# Antibody Fv design against 4-hydroxybenzoyl-CoA thioesterase

Target, 4-hydroxybenzoyl-CoA thioesterase: MTGRTAVTRTRVRFGETDAAGIVFYPTFFVWFDLGTTALLRSAATESLRLGDGHPRWPLPIVESGARFSAPLYFDDPIAIRSSVVEIGTRSLRVEHVILRGETEVARGFEVRVFIAVGEGGAIASEPLPDELRASLSAAITVDDRD

Starting Fv, numbered sequentially along each chain: VH: EVQLVQSGAEVKKPGASVKVSCKASGYTISSYETYWVRQAPGQGLEWIGEIIAAIGFTNFNEKFKSRATLTVDTSTSTAYLELSSLRSEDTAVYYCARQFRYIYWGQGTLVTVSS VL: DIQMTQSPSSLSASVGDRVTITCKASQNIGSFLAWFQQKPGKAPKGLIYSASNLESGVPSRFSGSGSGTDFTLTISSLQPEDFATYYCQQQSSDTLTFGQGTKVEIK

In silico complex, binder last:
Amino acid sequence: MTGRTAVTRTRVRFGETDAAGIVFYPTFFVWFDLGTTALLRSAATESLRLGDGHPRWPLPIVESGARFSAPLYFDDPIAIRSSVVEIGTRSLRVEHVILRGETEVARGFEVRVFIAVGEGGAIASEPLPDELRASLSAAITVDDRD
Amino acid sequence: EVQLVQSGAEVKKPGASVKVSCKASGYTISSYETYWVRQAPGQGLEWIGEIIAAIGFTNFNEKFKSRATLTVDTSTSTAYLELSSLRSEDTAVYYCARQFRYIYWGQGTLVTVSS
Amino acid sequence: DIQMTQSPSSLSASVGDRVTITCKASQNIGSFLAWFQQKPGKAPKGLIYSASNLESGVPSRFSGSGSGTDFTLTISSLQPEDFATYYCQQQSSDTLTFGQGTKVEIK
Repeated sequence: MTGRTAVTRTRVRFGETDAAGIVFYPTFFVWFDLGTTALLRSAATESLRLGDGHPRWPLPIVESGARFSAPLYFDDPIAIRSSVVEIGTRSLRVEHVILRGETEVARGFEVRVFIAVGEGGAIASEPLPDELRASLSAAITVDDRD
Repeated sequence: EVQLVQSGAEVKKPGASVKVSCKASGYTISSYETYWVRQAPGQGLEWIGEIIAAIGFTNFNEKFKSRATLTVDTSTSTAYLELSSLRSEDTAVYYCARQFRYIYWGQGTLVTVSS
Repeated sequence: DIQMTQSPSSLSASVGDRVTITCKASQNIGSFLAWFQQKPGKAPKGLIYSASNLESGVPSRFSGSGSGTDFTLTISSLQPEDFATYYCQQQSSDTLTFGQGTKVEIK
């Protein structure tokens, strides 16, 4: 299944490279997070995270990983293609593909669970809000422009 | 590839307990909802409950809450349903499933409860 | 608990027929409804999630529609492999309830 997809286009910044002139690997995880944020921004309405200084429904990662196929250099144009590939009542899986042109340079994923934290720090899982689940499940592709 | 393989058929007496296993391969079992469903002979599907082991979460159909226990052993990639105080009406095929993708179900475990 | 009522309980149809199965929820469940197919002696198989989205590998002759309380599964041209029992399931509340099933038999 492939639900909502967001494409974020950017360029590699100088500060994202290491002494060898290629992208420092943790940067890819920042890009994965940007991709997930783009999905959520495009899918969500007021109910998700527009509250002052506090997320309304936290989606912590319970599993993440990446594979790297080619290096990226300062000023390379890239696309971050992020797709919902699985969605349950309380959890979702996002897959990310980092592209330079048509070339896949990296691929990663995030599995996230929707939780609430009550008084005393107790953790519970809640169903994803209905409108968010529906929106994330729809096979729609959006471009997330800076 | 994702697979769910369940333990074999069981015959139990009323008042006993049964523990059905569901071994997952092709994914990290603790990261996803695993849910349990049963089907009595000639009847429809009945949802029992779910577990997300990575965050220590379980949730049950109220009908089963007092008698059902869900666990996951991550070292063996195996989920378990334990149902206690068995009655004849608990005779059913018990299925595990990964709630994501809904296309991944175990093959079912027949539990027969008879005197 | 949210009650899910399917209609009809059974039907007979011929290969090539258009088949429609309905599912009603006792309260608004948005679009959080799934459809499953089950053949005798086999585990259920997911067909549709979120009321209208086909699971991967499901033939395009299957379609789902509806929101709120009224939902429909449609098979546009019944094939021999489609003779099975079909279940809806609501996925809106904490207790995930199934409809009673609709058996589709060959005429």

All structures and binding effects here were predicted, not measured, and may be mistaken.

## Round 1: heavy S31R

Heavy S31, in CDR-H1, lay against target E63 and hydrogen-bonded to it. With arginine there, the design scored below the start. It could not be placed reliably, but arginine may have been too long for the site despite its complementary charge.

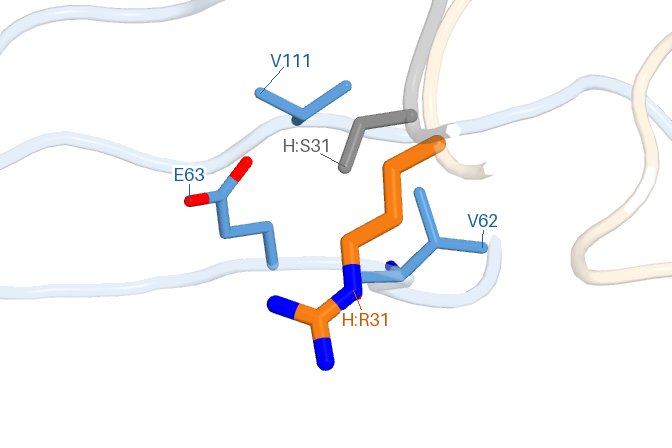
Heavy S31R near target V62, E63 and V111, with the old side chain gray, the new one orange and target residues blue. Here and below, any dashes link polar atoms that lie close in one sampled model; a bond that most other predictions lack is treated as absent in the text.

## Round 2: heavy I52N+F100N

Heavy I52, in CDR-H2, rested on target R90 and V113, and heavy F100, in CDR-H3, on target E86 and R93. The asparagine pair was inferior by the score. No dependable pose emerged; small polar amides probably could not replace the hydrophobic packing at one or both sites.

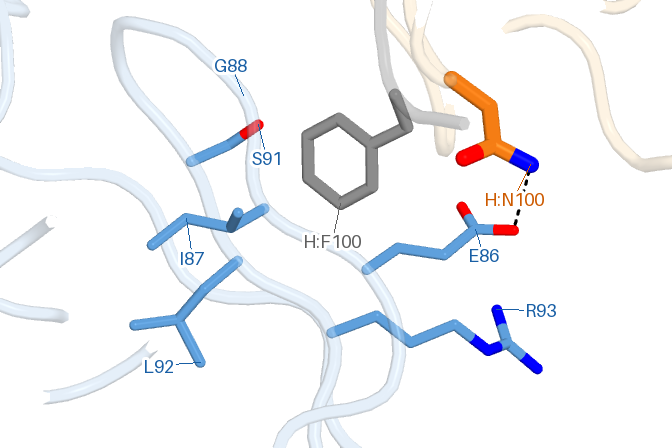
Heavy F100N near target E86, I87 and R93.

## Round 3: heavy F100Y + light F32L+D94Y

Heavy F100 contacted target E86 and R93. Light F32, in CDR-L1, covered target D130, R133 and A134, while light D94, in CDR-L3, formed a salt bridge with target R90. The modelled interface deteriorated. The geometry was uncertain, leaving removal of the charge pair as one possible cause.

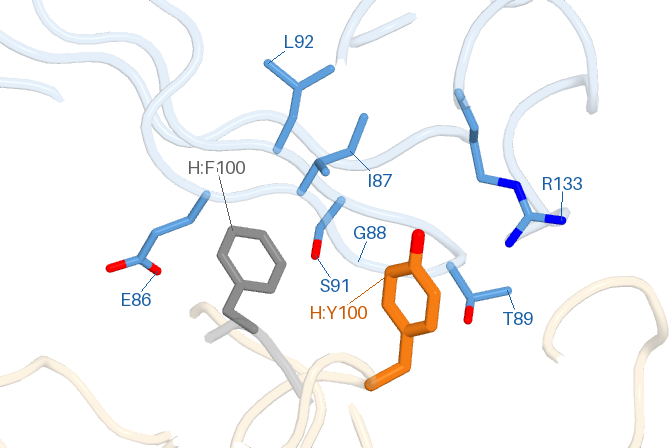
Heavy F100Y, laid onto the earlier design's pose, near target E86, I87 and S91.

## Round 4: heavy E33N+E50D + light Q91H

Heavy E33 hydrogen-bonded to target S91 and the R90 backbone, and heavy E50 paired with the charge of target R90. The light Q91 backbone bonded to target R133. This variant scored below the start and had no trustworthy pose. The shortened heavy side chains may have failed to reach the target loop.

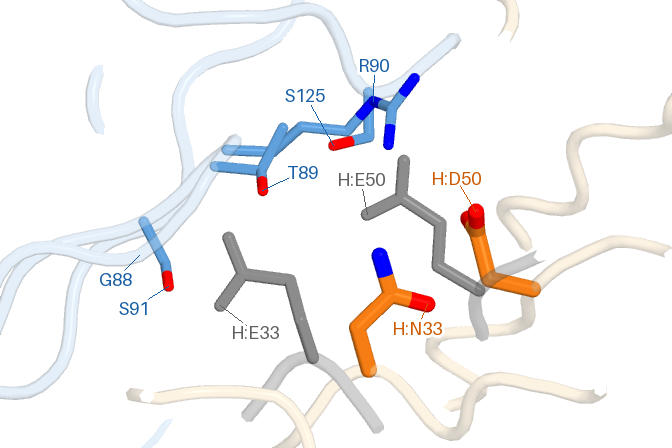
Heavy E33N+E50D near target T89, R90 and S91.

## Round 5: heavy Y102T + light F32Y

Heavy Y102, in CDR-H3, had no stable target contact, whereas light F32 lay on target D130, R133 and A134. The score was essentially level, so the start remained the current lead. Heavy T102 also stayed unengaged. Light Y32 added hydrogen bonds to the target D130 and A134 backbones, perhaps only repaying the cost of displacing water.

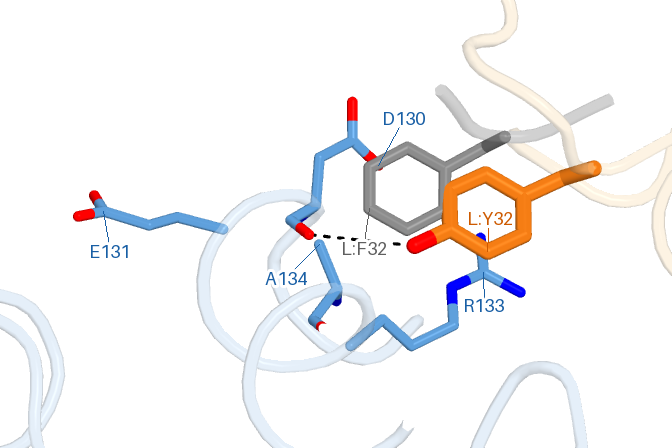
Light F32Y near target D130, R133 and A134.

## Round 6: heavy R101Y+Y102P

Heavy R101 leaned on target E86, and heavy Y102 had no lasting partner. The modelled interface improved, and both substitutions were kept.

Heavy Y101 packed against target I87, and their backbones hydrogen-bonded, while heavy P102 only grazed target E86. Light Q91 gained a bond to target R133. Proline may have shaped CDR-H3 to meet the target strand while tyrosine supplied packing, though their effects were not separated.

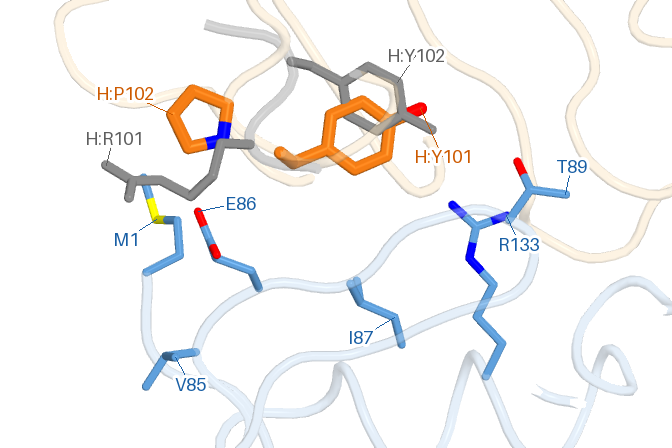
Heavy R101Y+Y102P near target M1, E86 and I87.

## Round 7: heavy E33Q+P102V + light D94S

Heavy E33 bonded to the target T89 and R90 backbones, heavy P102 brushed target E86, and light D94 was salt-bridged to target R90. By the score, the result was inferior to the current lead. Its placement was unresolved, but losing acids near target R90 or losing proline's rigidity could have been responsible.

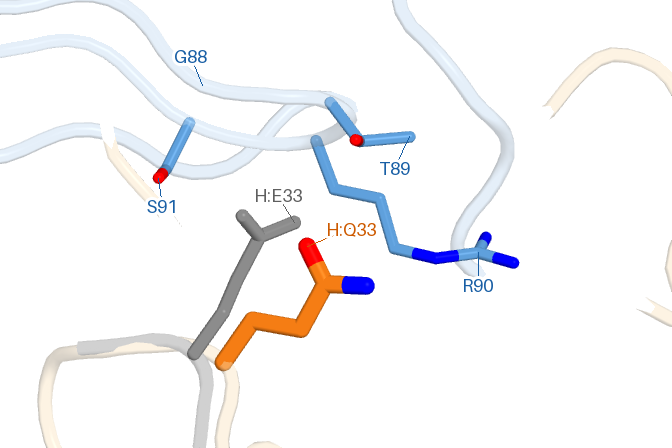
Heavy E33Q near target T89, R90 and S91.

## Round 8: heavy Y27R+I52L+F100L

Heavy Y27, in CDR-H1, made no persistent contact. Heavy I52 touched target R90 and V113, and heavy F100 now sat against target E86, I87, S91 and L92. The combination scored far above the current lead and replaced it.

Heavy R27 formed a salt bridge with target E86, although it also lay against the like-charged R93. Heavy L52 kept its predecessor's partners. Heavy L100 made a backbone-to-backbone hydrogen bond with target I87 and packed against G88 and T89, while heavy E33 and Y35 gained bonds to the target backbone. The new charge pair and a closer loop fit plausibly both contributed.

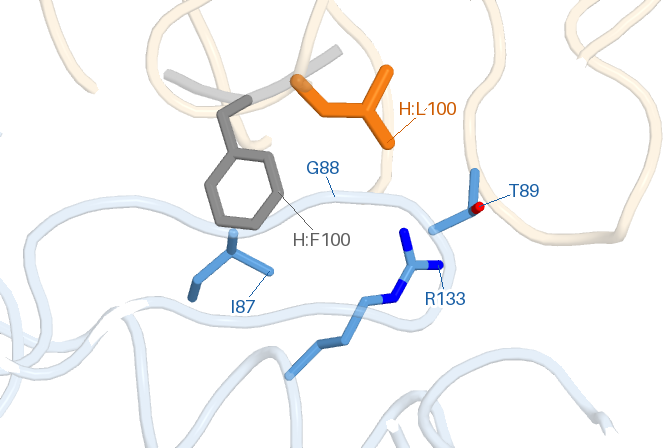
Heavy F100L near target I87, G88 and T89, with the old binder laid onto the new pose.

## Round 9: heavy T28V+S31E+Y35D

Heavy T28 and S31 hydrogen-bonded to target E63, and heavy Y35 to the target T89 backbone. The modelled interface deteriorated sharply. Heavy V28 scarcely reached target E63, heavy E31 put a negative charge beside that acid, and heavy D35 held no contact. Heavy E33 and E50 also lost bonds to target T89. Repulsion probably compounded the loss of hydrogen-bonding hydroxyls.

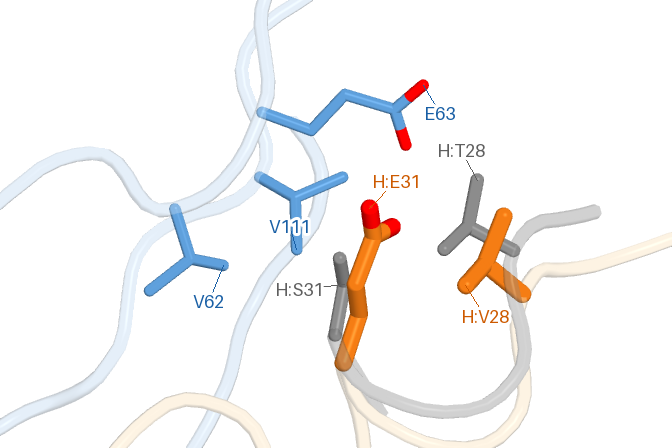
Heavy T28V+S31E near target V62, E63 and V111.

## Round 10: heavy Q99S

Heavy Q99, in CDR-H3, touched target E86 and bonded to target S91 and the G88 backbone. Serine was superior by the score and was carried forward. It hydrogen-bonded to target E86, and heavy Y32 settled against target E86 and R93, although heavy Y104 lost its bond to that glutamate. The smaller side chain likely eased the fit against the strand.

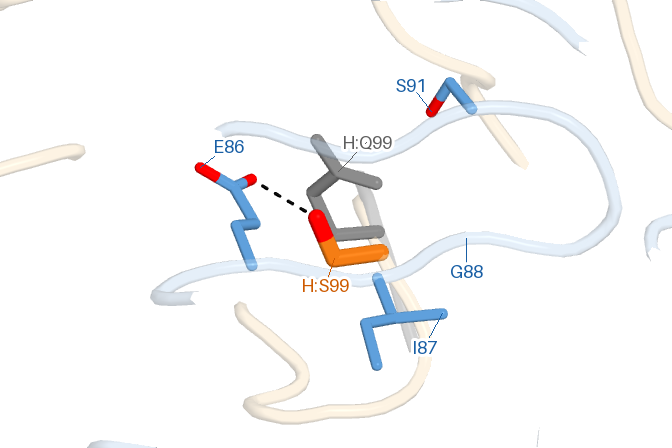
Heavy Q99S near target E86, G88 and S91.

## Round 11: light S56D+D94E

Light S56, in CDR-L2, skimmed target M1, and light D94 paired with target R90. The variant roughly tied with the current lead and was not adopted. Light D56 remained peripheral, while light E94 preserved the salt bridge and reached target P127. Either acid apparently served at light position 94.

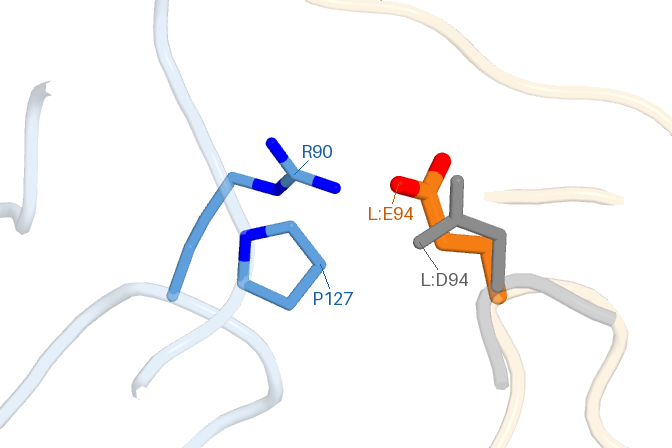
Light D94E near target R90 and P127.

## Round 12: heavy R27Y+Y101R+P102Y

These substitutions restored starting residues. Heavy R27 had salt bridges with target E86 and E95. Heavy Y101 contacted target M1, I87 and R133, and heavy P102 met target M1 and E86. The reversion scored far below the current lead.

Heavy Y27 and Y102 were disengaged, and heavy R101 held only target M1. The backbone bonds from heavy positions 100 and 101 to target I87 disappeared, which together with the missing salt bridges probably explained the drop.

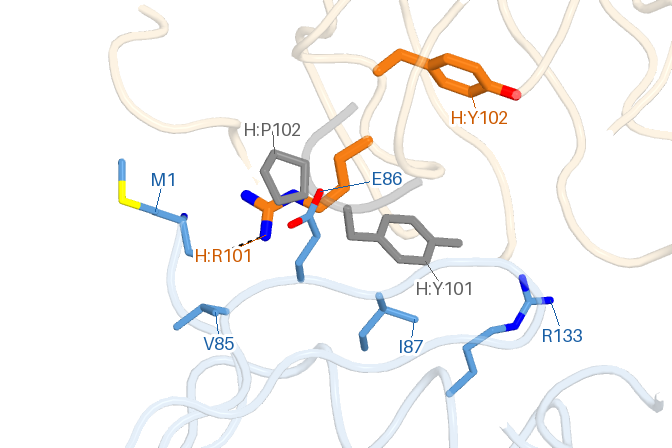
Heavy Y101R+P102Y near target M1, E86 and I87.

## Round 13: heavy Y32K+E50N

Heavy Y32 packed against target E86, R93 and V111 and hydrogen-bonded to R93. Heavy E50 had only glancing contact with target T89 and R90. The pair was markedly inferior by the score.

Heavy K32 formed a salt bridge with target E86 close to the positive R93, while heavy R27 lost its own bridge to that acid. Heavy N50 hardly met target T89. Lysine may have overcrowded the patch with positive charge, though removing heavy E50 could also have mattered.

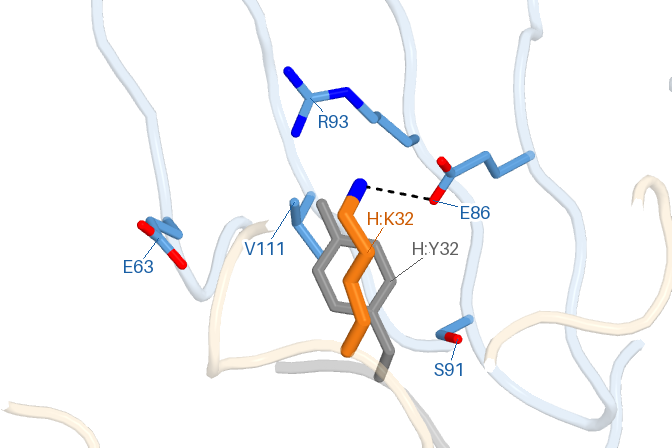
Heavy Y32K near target E86, R93 and V111.

## Round 14: heavy R27Y+Y101N+P102T

In the current lead, heavy R27 paired with target E86 and E95, heavy Y101 bonded to the target I87 backbone, and heavy P102 touched target M1 and E86. With these replaced, the modelled interface deteriorated. Heavy Y27 and T102 found no stable partner, and heavy N101 touched only target M1. New light-chain bonds to the target's N-terminus apparently could not offset the lost strand contacts.

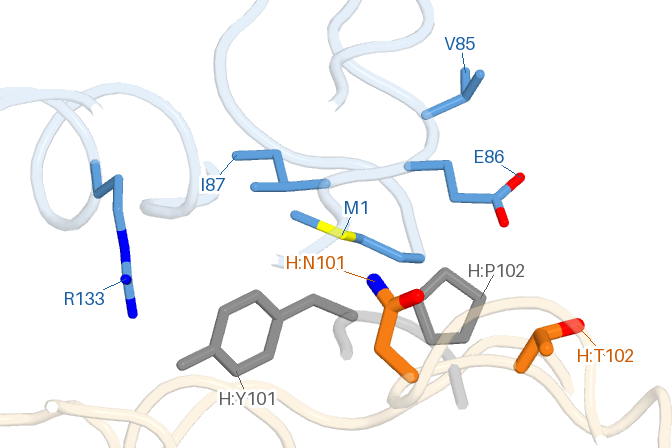
Heavy Y101N+P102T near target M1, E86 and I87.

## Round 15: heavy Y32G + light F32H

Heavy Y32 contacted target E86, R93 and V111, and light F32 covered target D130, R133 and A134. This design scored above the current lead, and both substitutions were retained.

Light H32 hydrogen-bonded to target D130 while still packing against D130 and R133. Heavy G32 merely brushed target S91, heavy R27 gained packing with target E86, and heavy S31 lost its bond to target E63. Histidine may have suited the charged helix, and glycine may have made room for heavy R27, but neither was tested alone.

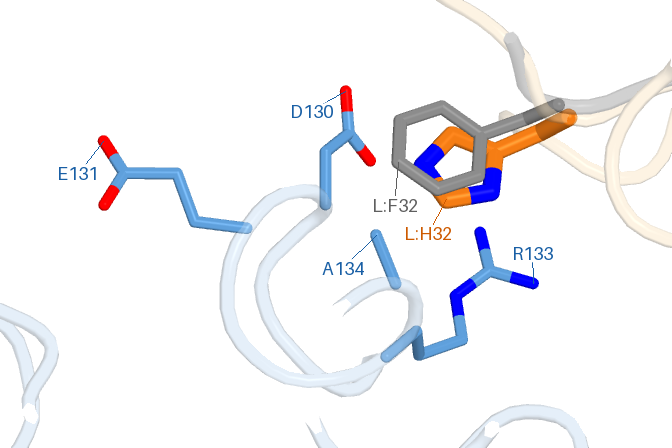
Light F32H near target D130, R133 and A134.

## Heavy Y27R+Y32G+I52L+Q99S+F100L+R101Y+Y102P + light F32H

The best design combined rounds 6, 8, 10 and 15 and scored far above the start, with a confidently predicted interface.

Final Fv: VH: EVQLVQSGAEVKKPGASVKVSCKASGRTISSGETYWVRQAPGQGLEWIGEILAAIGFTNFNEKFKSRATLTVDTSTSTAYLELSSLRSEDTAVYYCARSLYPIYWGQGTLVTVSS VL: DIQMTQSPSSLSASVGDRVTITCKASQNIGSHLAWFQQKPGKAPKGLIYSASNLESGVPSRFSGSGSGTDFTLTISSLQPEDFATYYCQQQSSDTLTFGQGTKVEIK

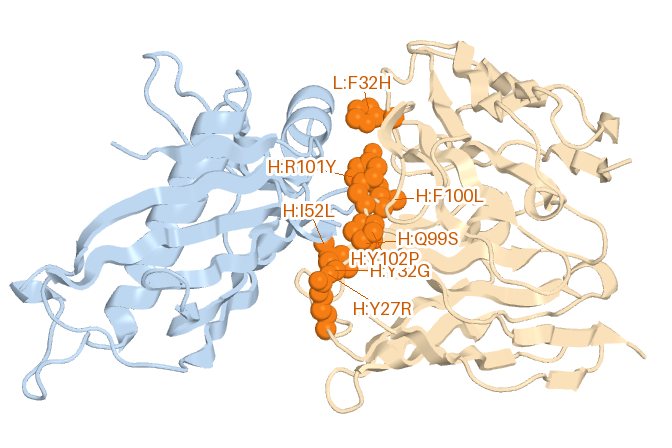
The whole final complex, with the target pale blue, the binder pale orange and side chains that differ from the start as orange spheres.

## What the predictions favored

The modelled interface centered on the target strand and loop from E86 to S91. Predictions favored a CDR-H3 whose backbone bonded to target I87, with a small serine at heavy 99 followed by leucine, tyrosine and proline. Only the serine's benefit was isolated.

Around this core, they favored arginines at heavy 27 and 98 facing target E86, glutamate and tyrosine at heavy 33 and 35 bonding to the target loop, and a hydroxyl at heavy 28 for target E63. Target R90 was best met by hydrophobic packing from heavy 52 and 57 and an acid at light 94. The target helix at D130 and R133 accepted several rings at light 32, with histidine preferred when accompanied by heavy G32.

The predictions argued against long charged residues at heavy 31. From combined substitutions, and so less certainly, they also discouraged lysine at heavy 32, neutral amides at heavy 33, asparagine at heavy 52 or 100, and changes that broke the backbone pairing with target I87.